Client: The target is the pyrroline-5-carboxylate reductase catalytic N-terminal domain-containing protein from Serratia odorifera.

Target sequence: MKKIGILGVDELTAQLVRQLFLAAPDAQVFLSPGQPERINALAMDFPCWTMADNQAVIDEAELLLVSWPLYALPELASQIRLRPAQMLIYLTAGLPAAVLRQIFRHDHCVIMSQATPLAPRRPDALAIAPGTPIQQIFALLNEMPMLIGGVDTIEISWQATP

Starting minibinder: PSRRQLEEEIEEDRRELEDFKREIERPENRAELKELDSPEAREAFIESYRRMLEARRRARNRQ

Here is the predicted structure of the unmutated complex.
């Protein structure tokens, strides 16, 4: 399992982290700073690493899950340094992968959006069925550096567990 | 860095900003940039990109 860094600990990424640990108890997950209540809850339930800043997360991770406001992405990019082999995955809809790569000056950037009934699907996106086990989602993410062009967009339908 | 070198870097940032503006206006990209529906939102995004270029330039010039 690749080391996974979380840039932006929110309801979406917290649920993803919980699902990951339930599927793979030996997962290695590194959390950026955030709301203390949410960080503490994850750390009480699972052996997450709580890092001092965003760069500390990046220094440990091979795969970066980014949940971040669109307007704040350039500021984030100015504060961090990525290694060429790292995969950066932006967790939202409405940003072309080319724009993401330009912001971060990084080739291995992919969009992973959560499909909703009201959102139109991208015709060229790889769709993941709702309820797909998190292990299968992370297996796909581990293979993404092998994709030709490194520009593929992934739509993942998953639900936060109640 | 010399003043001439700094001025050259600022001009490069200006060119890169213009490239970014063109990129977000491409028809395929406009269709996907749903959160930038208004001119105000687009200007804010462009300004955030400009600030990023300035911050990176300042970081390079500290070493």
């Amino acid at each position: 399992m690749k080391k996974i860094g979380i840039l932006g600990v929110d309801e979406l990424t917290a649920q993803l982290v919980r699902q990951l640990f339930l599927a793979a108890p030996d997962a290695q997950v590194f959390l950026s700073p955030g709301q203390p209540e949410r960080i503490n809850a994850l750390a009480m339930d699972f052996p997450c690493w709580t890092m001092a800043d965003n760069q500390a997360v990046i220094d440990e991770a091979e795969l970066l899950l980014v949940s971040w406001p669109l307007y704040a992405l350039p500021e984030l990019a100015s504060q961090i340094r990525l290694r060429p082999a790292q995969m950066l995955i932006y967790l939202t809809a409405g940003l072309p992968a080319a724009v993401l790569r330009q912001i971060f000056r990084h080739d291995h950037c992919v969009i992973m959006s959560q499909a909703t009934p009201l959102a139109p699907r991208r015709p060229d996106a790889l769709a993941i069925a709702p309820g797909t086990p998190i292990q299968q989602i992370f297996a796909l993410l581990n293979e993404m550096p092998m994709l030709i062009g490194g520009v593929d967009t992934i739509e993942i339908s998953w639900q936060a567990t109640p | 860095p010399s003043r001439r070198q700094l001025e050259e870097e600022i001009e490069e940032d200006r060119r890169e900003l213009e490239d970014f503006k063109r990129e977000i206006e491409r028809p395929e990209n406009r269709a996907e940039l749903k959160e930038l529906d208004s001119p105000e939102a687009r200007e804010a995004f462009i300004e955030s990109y400009r600030r990023m270029l300035e911050a990176r330039r300042r970081a390079r010039n500290r070493q």

Consultant: Every structure and binding effect we discuss is computed, not measured.

Client: Does Glu32Lys in the binder raise, lower or preserve predicted binding?

Consultant: It roughly preserves it, so the starting design remains the incumbent. Glu32, in the binder's second helix, rests against target Pro96 and forms a salt bridge with target Arg122. Lysine loses both interactions and lies against Arg122, positive charge beside positive charge. That this costs so little suggests the salt bridge is dispensable.

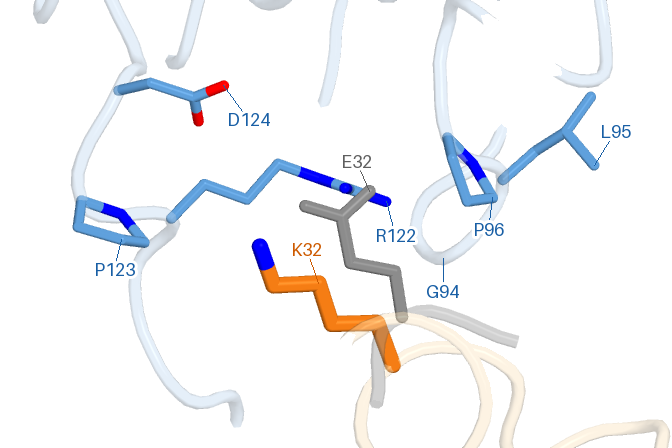
Glu32Lys near target Pro96 and Arg122, with the old side chain gray, the new one orange and target residues blue. In every panel, a dashed line is a polar contact in that particular model; a bond that most other predictions lack is treated as absent in the text.

Client: Should Phe45Arg go into the affinity-maturation round?

Consultant: No, it seems to undermine predicted binding severely. From the binder's third helix, Phe45 touches target Leu70, Tyr71, Pro74, Val99 and Ile103. With arginine, no reliable bound arrangement emerges. A charged group is probably a poor replacement for a ring amid so much nonpolar surface.

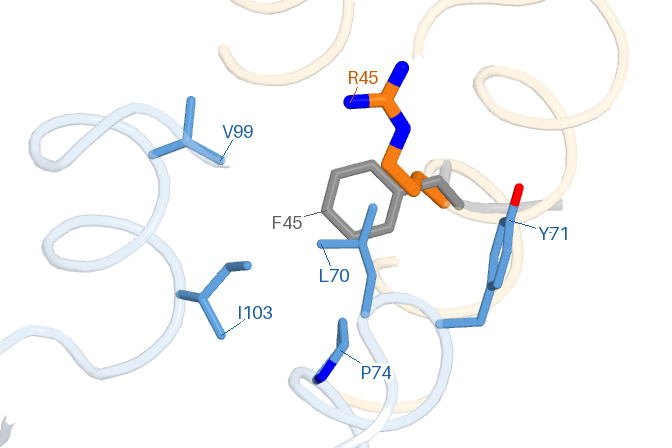
Phe45Arg laid onto the earlier design's pose, with target Leu70, Tyr71, Pro74, Val99 and Ile103.

Client: What is the expected affinity change for Glu32Arg?

Consultant: A decrease, so Glu32 stays. Arginine keeps the contact with target Pro96 but replaces the salt bridge to target Arg122 with a pairing of like charges, while binder Phe20 gains contact with target Ile103. Lysine reverses the same charge and is tolerated, so repulsion alone cannot be the reason. The bulkier tip of arginine may be harder to accommodate, but the contacts do not settle it.

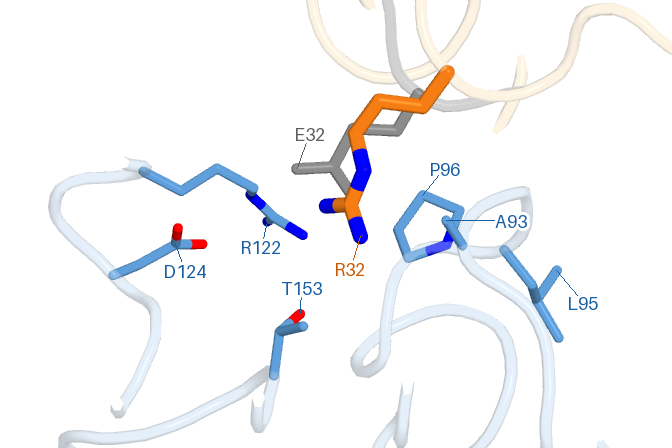
Glu32Arg with target Leu95, Pro96, Arg122 and Asp124.

Client: Would you expect Tyr49Lys to help the binder engage the target?

Consultant: No, it should hinder engagement badly. Tyr49, a helical turn beyond Phe45, lies against target Ile103. The lysine variant has no dependable predicted placement on the target. I infer that the broad ring supplies a fit that a thin, charged chain cannot.

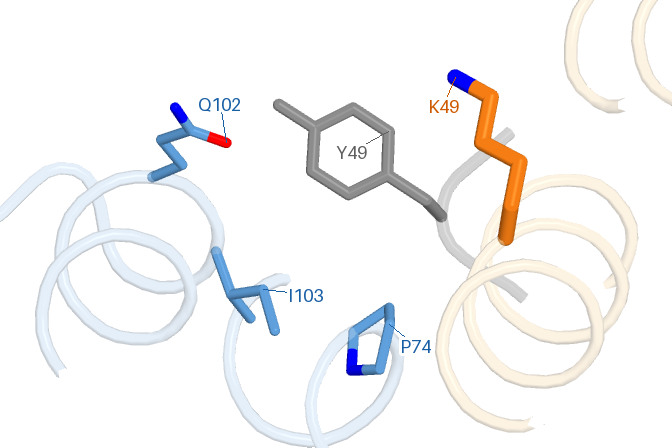
Tyr49Lys with target Pro74, Gln102 and Ile103.

Client: Suppose I claim that Phe20Tyr binds better than the incumbent. Do you agree?

Consultant: I disagree; it is predicted to bind far worse. Phe20, in the binder's first helix, sits against target Val99 and Gln102, and with tyrosine the complex becomes uncertain. The only addition is a hydroxyl, which may lack either room or a hydrogen-bonding partner there.

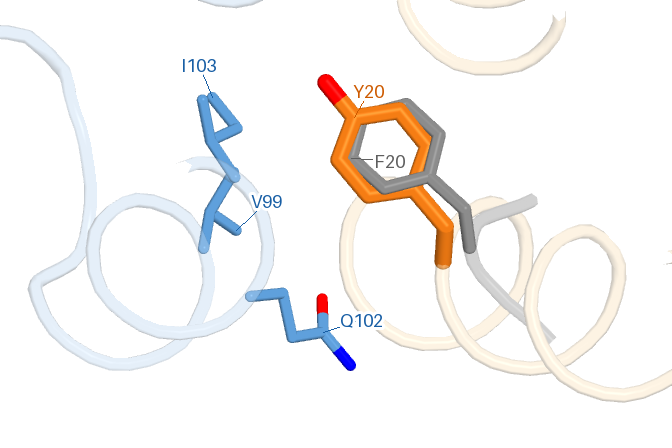
Phe20Tyr with target Val99, Gln102 and Ile103.

Client: Does Ser48Ala make this a weaker binder?

Consultant: No, a stronger one in the predictions, and the variant becomes the incumbent. Serine and alanine both touch target Pro74 from the third helix, so the partner is unchanged. Alanine probably offers the proline ring a better nonpolar surface, and it generally favors a helix more than serine does.

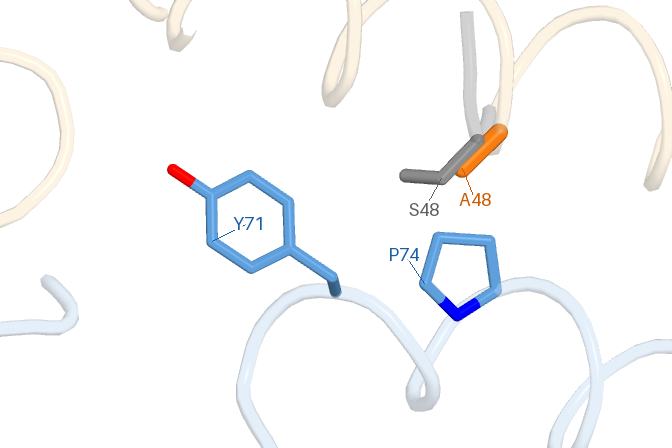
Ser48Ala with target Tyr71 and Pro74.

Client: Tell me whether Arg56Ile raises, lowers or preserves binding.

Consultant: It raises predicted binding, and the new incumbent carries Ile56 along with Ala48. Farther along the third helix, Arg56 hydrogen-bonds to the backbone of target Ala77 and Ile103 and touches Ala77, but it also presses against the positively charged target Arg105. Isoleucine gives all that up and settles against target Ser78. Binder Met52 gains contact with target Ala77, while binder Glu16 loses its salt bridge to target Arg105. Relief of repulsion and better local packing plausibly outweigh the lost polar bonds.

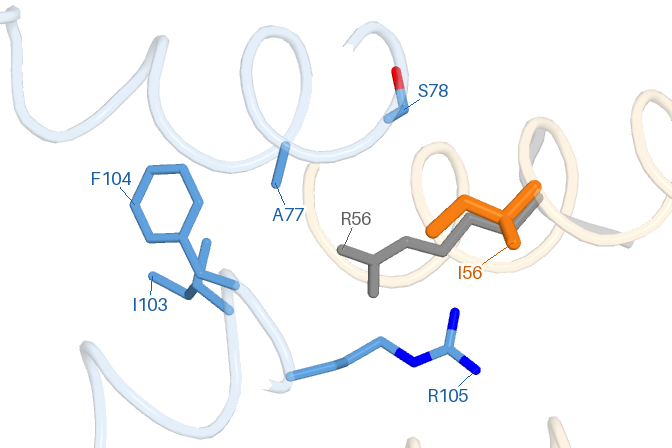
Arg56Ile with target Ala77, Ser78, Ile103 and Arg105.

Client: Does Ile24Trp belong in the maturation round?

Consultant: No, it appears to damage modelled binding heavily. Ile24, in the first helix, meets target Val99, whereas the tryptophan variant finds no convincing way to sit on the target. Both residues are hydrophobic, so the likely trouble is a double ring too large for the space.

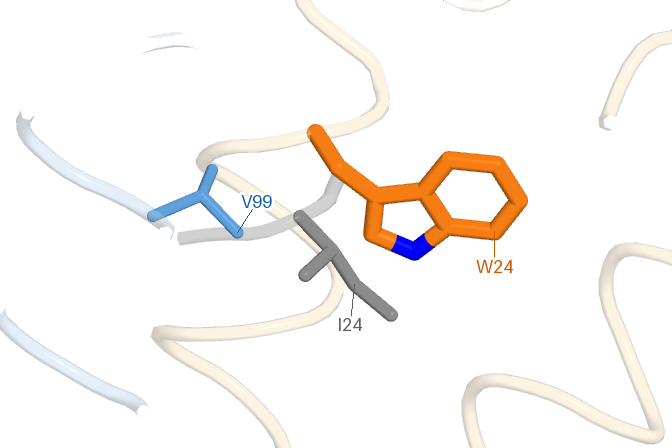
Ile24Trp with target Val99.

Client: What affinity change do you expect from Arg60Gln?

Consultant: None to speak of, and the incumbent keeps Arg60. That residue lies near the binder's C-terminus, close to the like charge of target Arg105. Glutamine removes the charge but makes no lasting contact, and binder Glu32 picks up target Gly94. Any repulsion at this edge of the interface is probably weak.

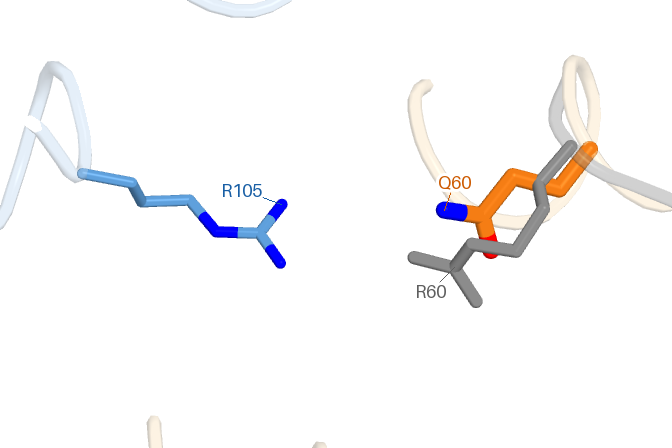
Arg60Gln with target Arg105.

Client: Would Ala48Phe help the binder engage?

Consultant: No, it should hinder predicted engagement, so Ala48 stays. Alanine touches only target Pro74, while phenylalanine also reaches target Tyr71. More contact need not mean a better fit, and the ring may crowd its neighbors. Taken with serine, this suggests the position suits something both small and nonpolar.

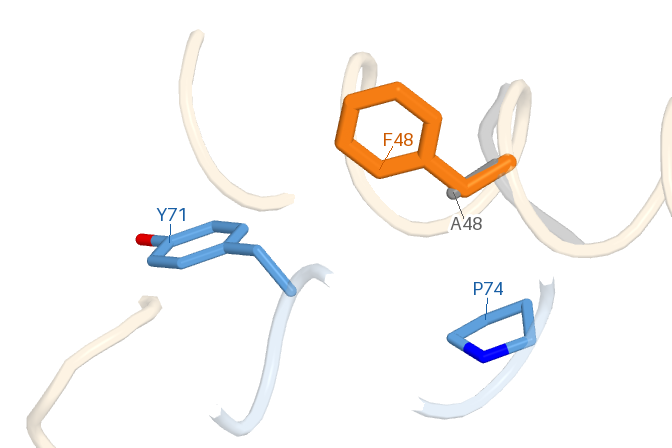
Ala48Phe with target Tyr71 and Pro74.

Client: My claim for this step is that Glu23Lys beats the incumbent. Agree or disagree?

Consultant: Disagree; predicted binding is about equal, and Glu23 is retained. From the first helix, the glutamate touches target Gln102. Lysine keeps that contact, adds a hydrogen bond to it and extends to target Ala98 and Val99. Binder Tyr49 also comes to touch and hydrogen-bond with target Gln102. These additions bring no clear benefit, and the contacts do not show why.

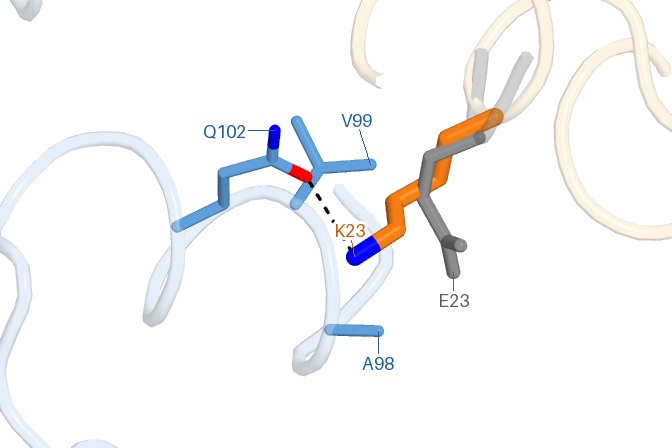
Glu23Lys with target Ala98, Val99 and Gln102.

Client: Does Phe45Ala weaken the binder?

Consultant: Yes, it is predicted to be far weaker and is not kept. In the incumbent, Phe45 spans target Leu70, Tyr71, Pro74 and Ile103, but with alanine there is no trustworthy model of the complex. A methyl group presumably leaves that space empty, so being nonpolar is not enough here.

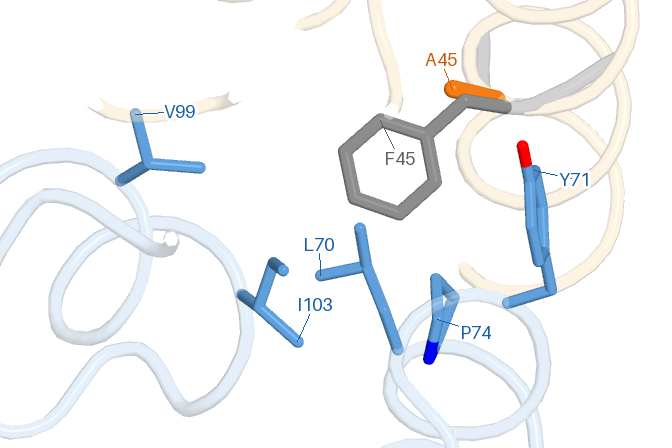
Phe45Ala laid onto the earlier design's pose, with target Leu70, Tyr71, Pro74, Val99 and Ile103.

Client: Is binding raised, lowered or preserved by Tyr49Arg?

Consultant: Predicted binding is lowered sharply, so Tyr49 stays. The tyrosine's contact with target Ile103 gives way to an uncertain complex, as it does with lysine. Arginine has length and a flat tip, but these apparently cannot replace an aromatic ring against that hydrophobic side chain.

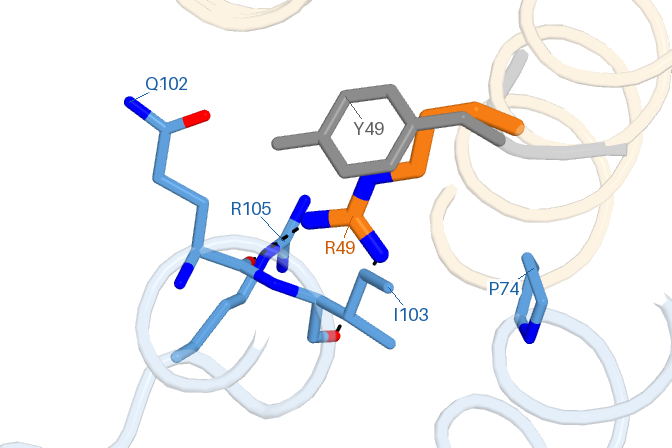
Tyr49Arg with target Pro74, Gln102, Ile103 and Arg105.

Client: Should Ile24Leu go into the maturation round?

Consultant: It is optional, since predicted binding seems unaffected; the incumbent keeps Ile24. Leucine meets target Val99 just as isoleucine does. Set beside tryptophan, this suggests that size matters more here than where the side chain branches.

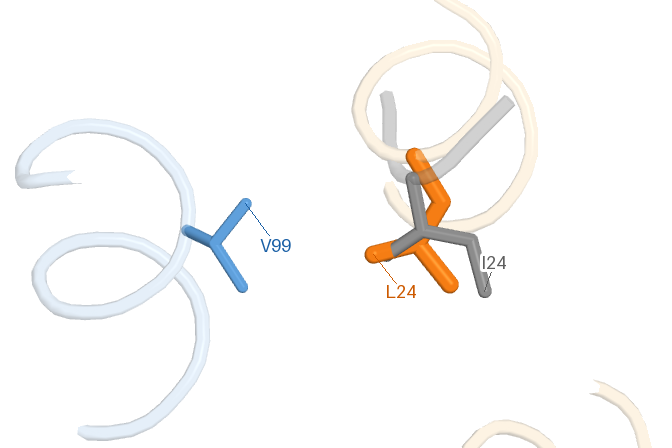
Ile24Leu with target Val99.

Client: What is the expected affinity change with Tyr49Leu?

Consultant: A large decrease, so it is dropped. Leucine still touches target Ile103 and adds target Pro74, and binder Glu23 gains target Ala98 and Val99. However, binder Ile24 loses target Val99, binder Phe45 loses target Ile103, and binder Met52 loses target Ala77. Since an uncharged replacement also fares badly, the tyrosine's size and shape probably support the packing around it.

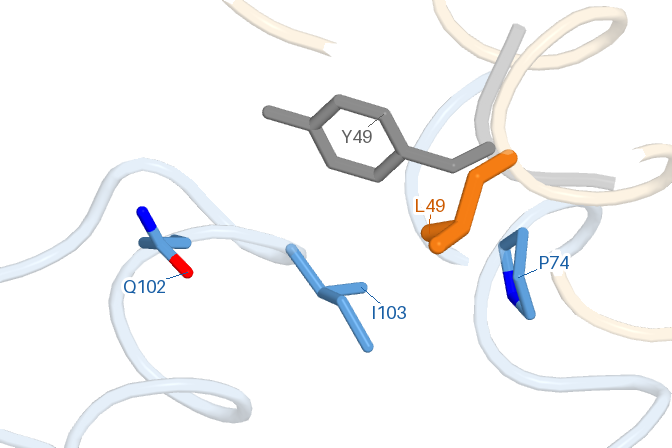
Tyr49Leu with target Pro74, Gln102 and Ile103.

Client: Do you expect Asn29Val to help engagement?

Consultant: No, I expect it to hinder engagement greatly, and Asn29 stays. Both residues touch target Pro96 from the second helix. With valine, binder Glu32 slips off that proline, and both it and binder Leu33 meet target Gly94. Valine branches close to the backbone and lacks asparagine's hydrogen-bonding groups, so it may reshape this stretch, though the small contact changes hardly explain so large a loss.

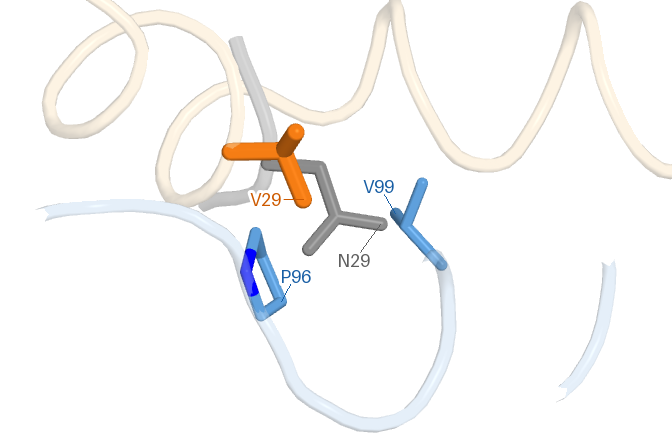
Asn29Val with target Pro96 and Val99.

Client: Say I claim that Phe45Ile is a better binder than the incumbent. Would you agree?

Consultant: No, it binds far worse in the predictions and is set aside. Isoleucine holds on to target Leu70 and Tyr71 but loses Pro74 and Ile103. Binder Leu33 gains target Gly94 and binder Tyr49 gains target Gln102, apparently without compensating. The shorter side chain seems unable to bridge the patch as the ring does.

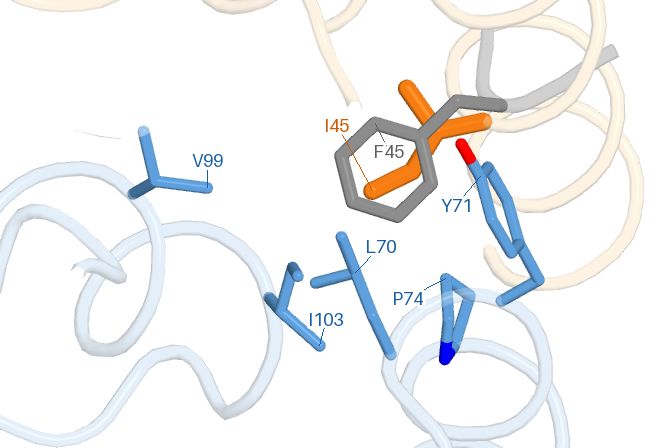
Phe45Ile with target Leu70, Tyr71, Pro74, Val99 and Ile103.

Client: Does Phe45Leu make the binder weaker?

Consultant: Yes, it is predicted to be weaker, though less drastically than with isoleucine, and Phe45 stays. Leucine retains target Leu70, Tyr71 and Pro74 but misses Ile103. Binder Met52 also loses target Ala77, while binder Glu32 adds packing against target Arg122. Across the substitutions at this position, the more of phenylalanine's nonpolar reach survives, the smaller the penalty appears.

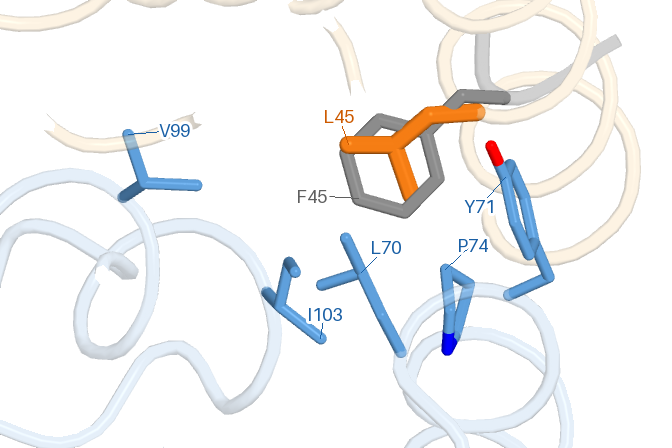
Phe45Leu with target Leu70, Tyr71, Pro74, Val99 and Ile103.

Client: Which design comes out best overall?

Consultant: The one carrying Ser48Ala and Arg56Ile. It is predicted to bind far better than the starting design, and its interface is modelled with confidence.

Final sequence: PSRRQLEEEIEEDRRELEDFKREIERPENRAELKELDSPEAREAFIEAYRRMLEAIRRARNRQ

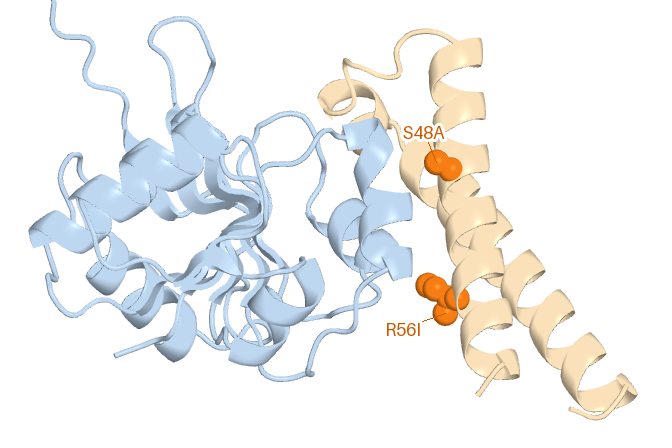
The whole final complex, with the target pale blue, the binder pale orange and the side chains that differ from the start as orange spheres.

Client: What does this target want from a binder?

Consultant: The predictions favor close nonpolar packing over target Leu70, Tyr71, Pro74, Val99 and Ile103. Binder Phe45, Tyr49 and Phe20 appear to carry the interface, and each does best with its original aromatic ring. Avoid smaller or positively charged side chains at 45 and 49, and an added hydroxyl at 20.

Around that core, the predictions favor a medium aliphatic residue at binder position 24, a small nonpolar one at 48, and isoleucine over arginine at 56, near target Ser78 and Arg105. Large rings at 24 and 48 are disfavored. Beside target Pro96, keep binder Asn29 in preference to valine. Binder Glu35 and Leu36, which cover target Leu70 and Tyr71, Leu33 on target Leu95 and Pro96, and Met52 across target Pro74, Ala77, Ser78 and Ile103 are never varied, so their importance is untested.

The charged binder positions 23, 32 and 60 are more forgiving, although arginine at 32 is best avoided. On this surface, a side chain of the right size and shape seems to do more for predicted binding than extra contacts or hydrogen bonds.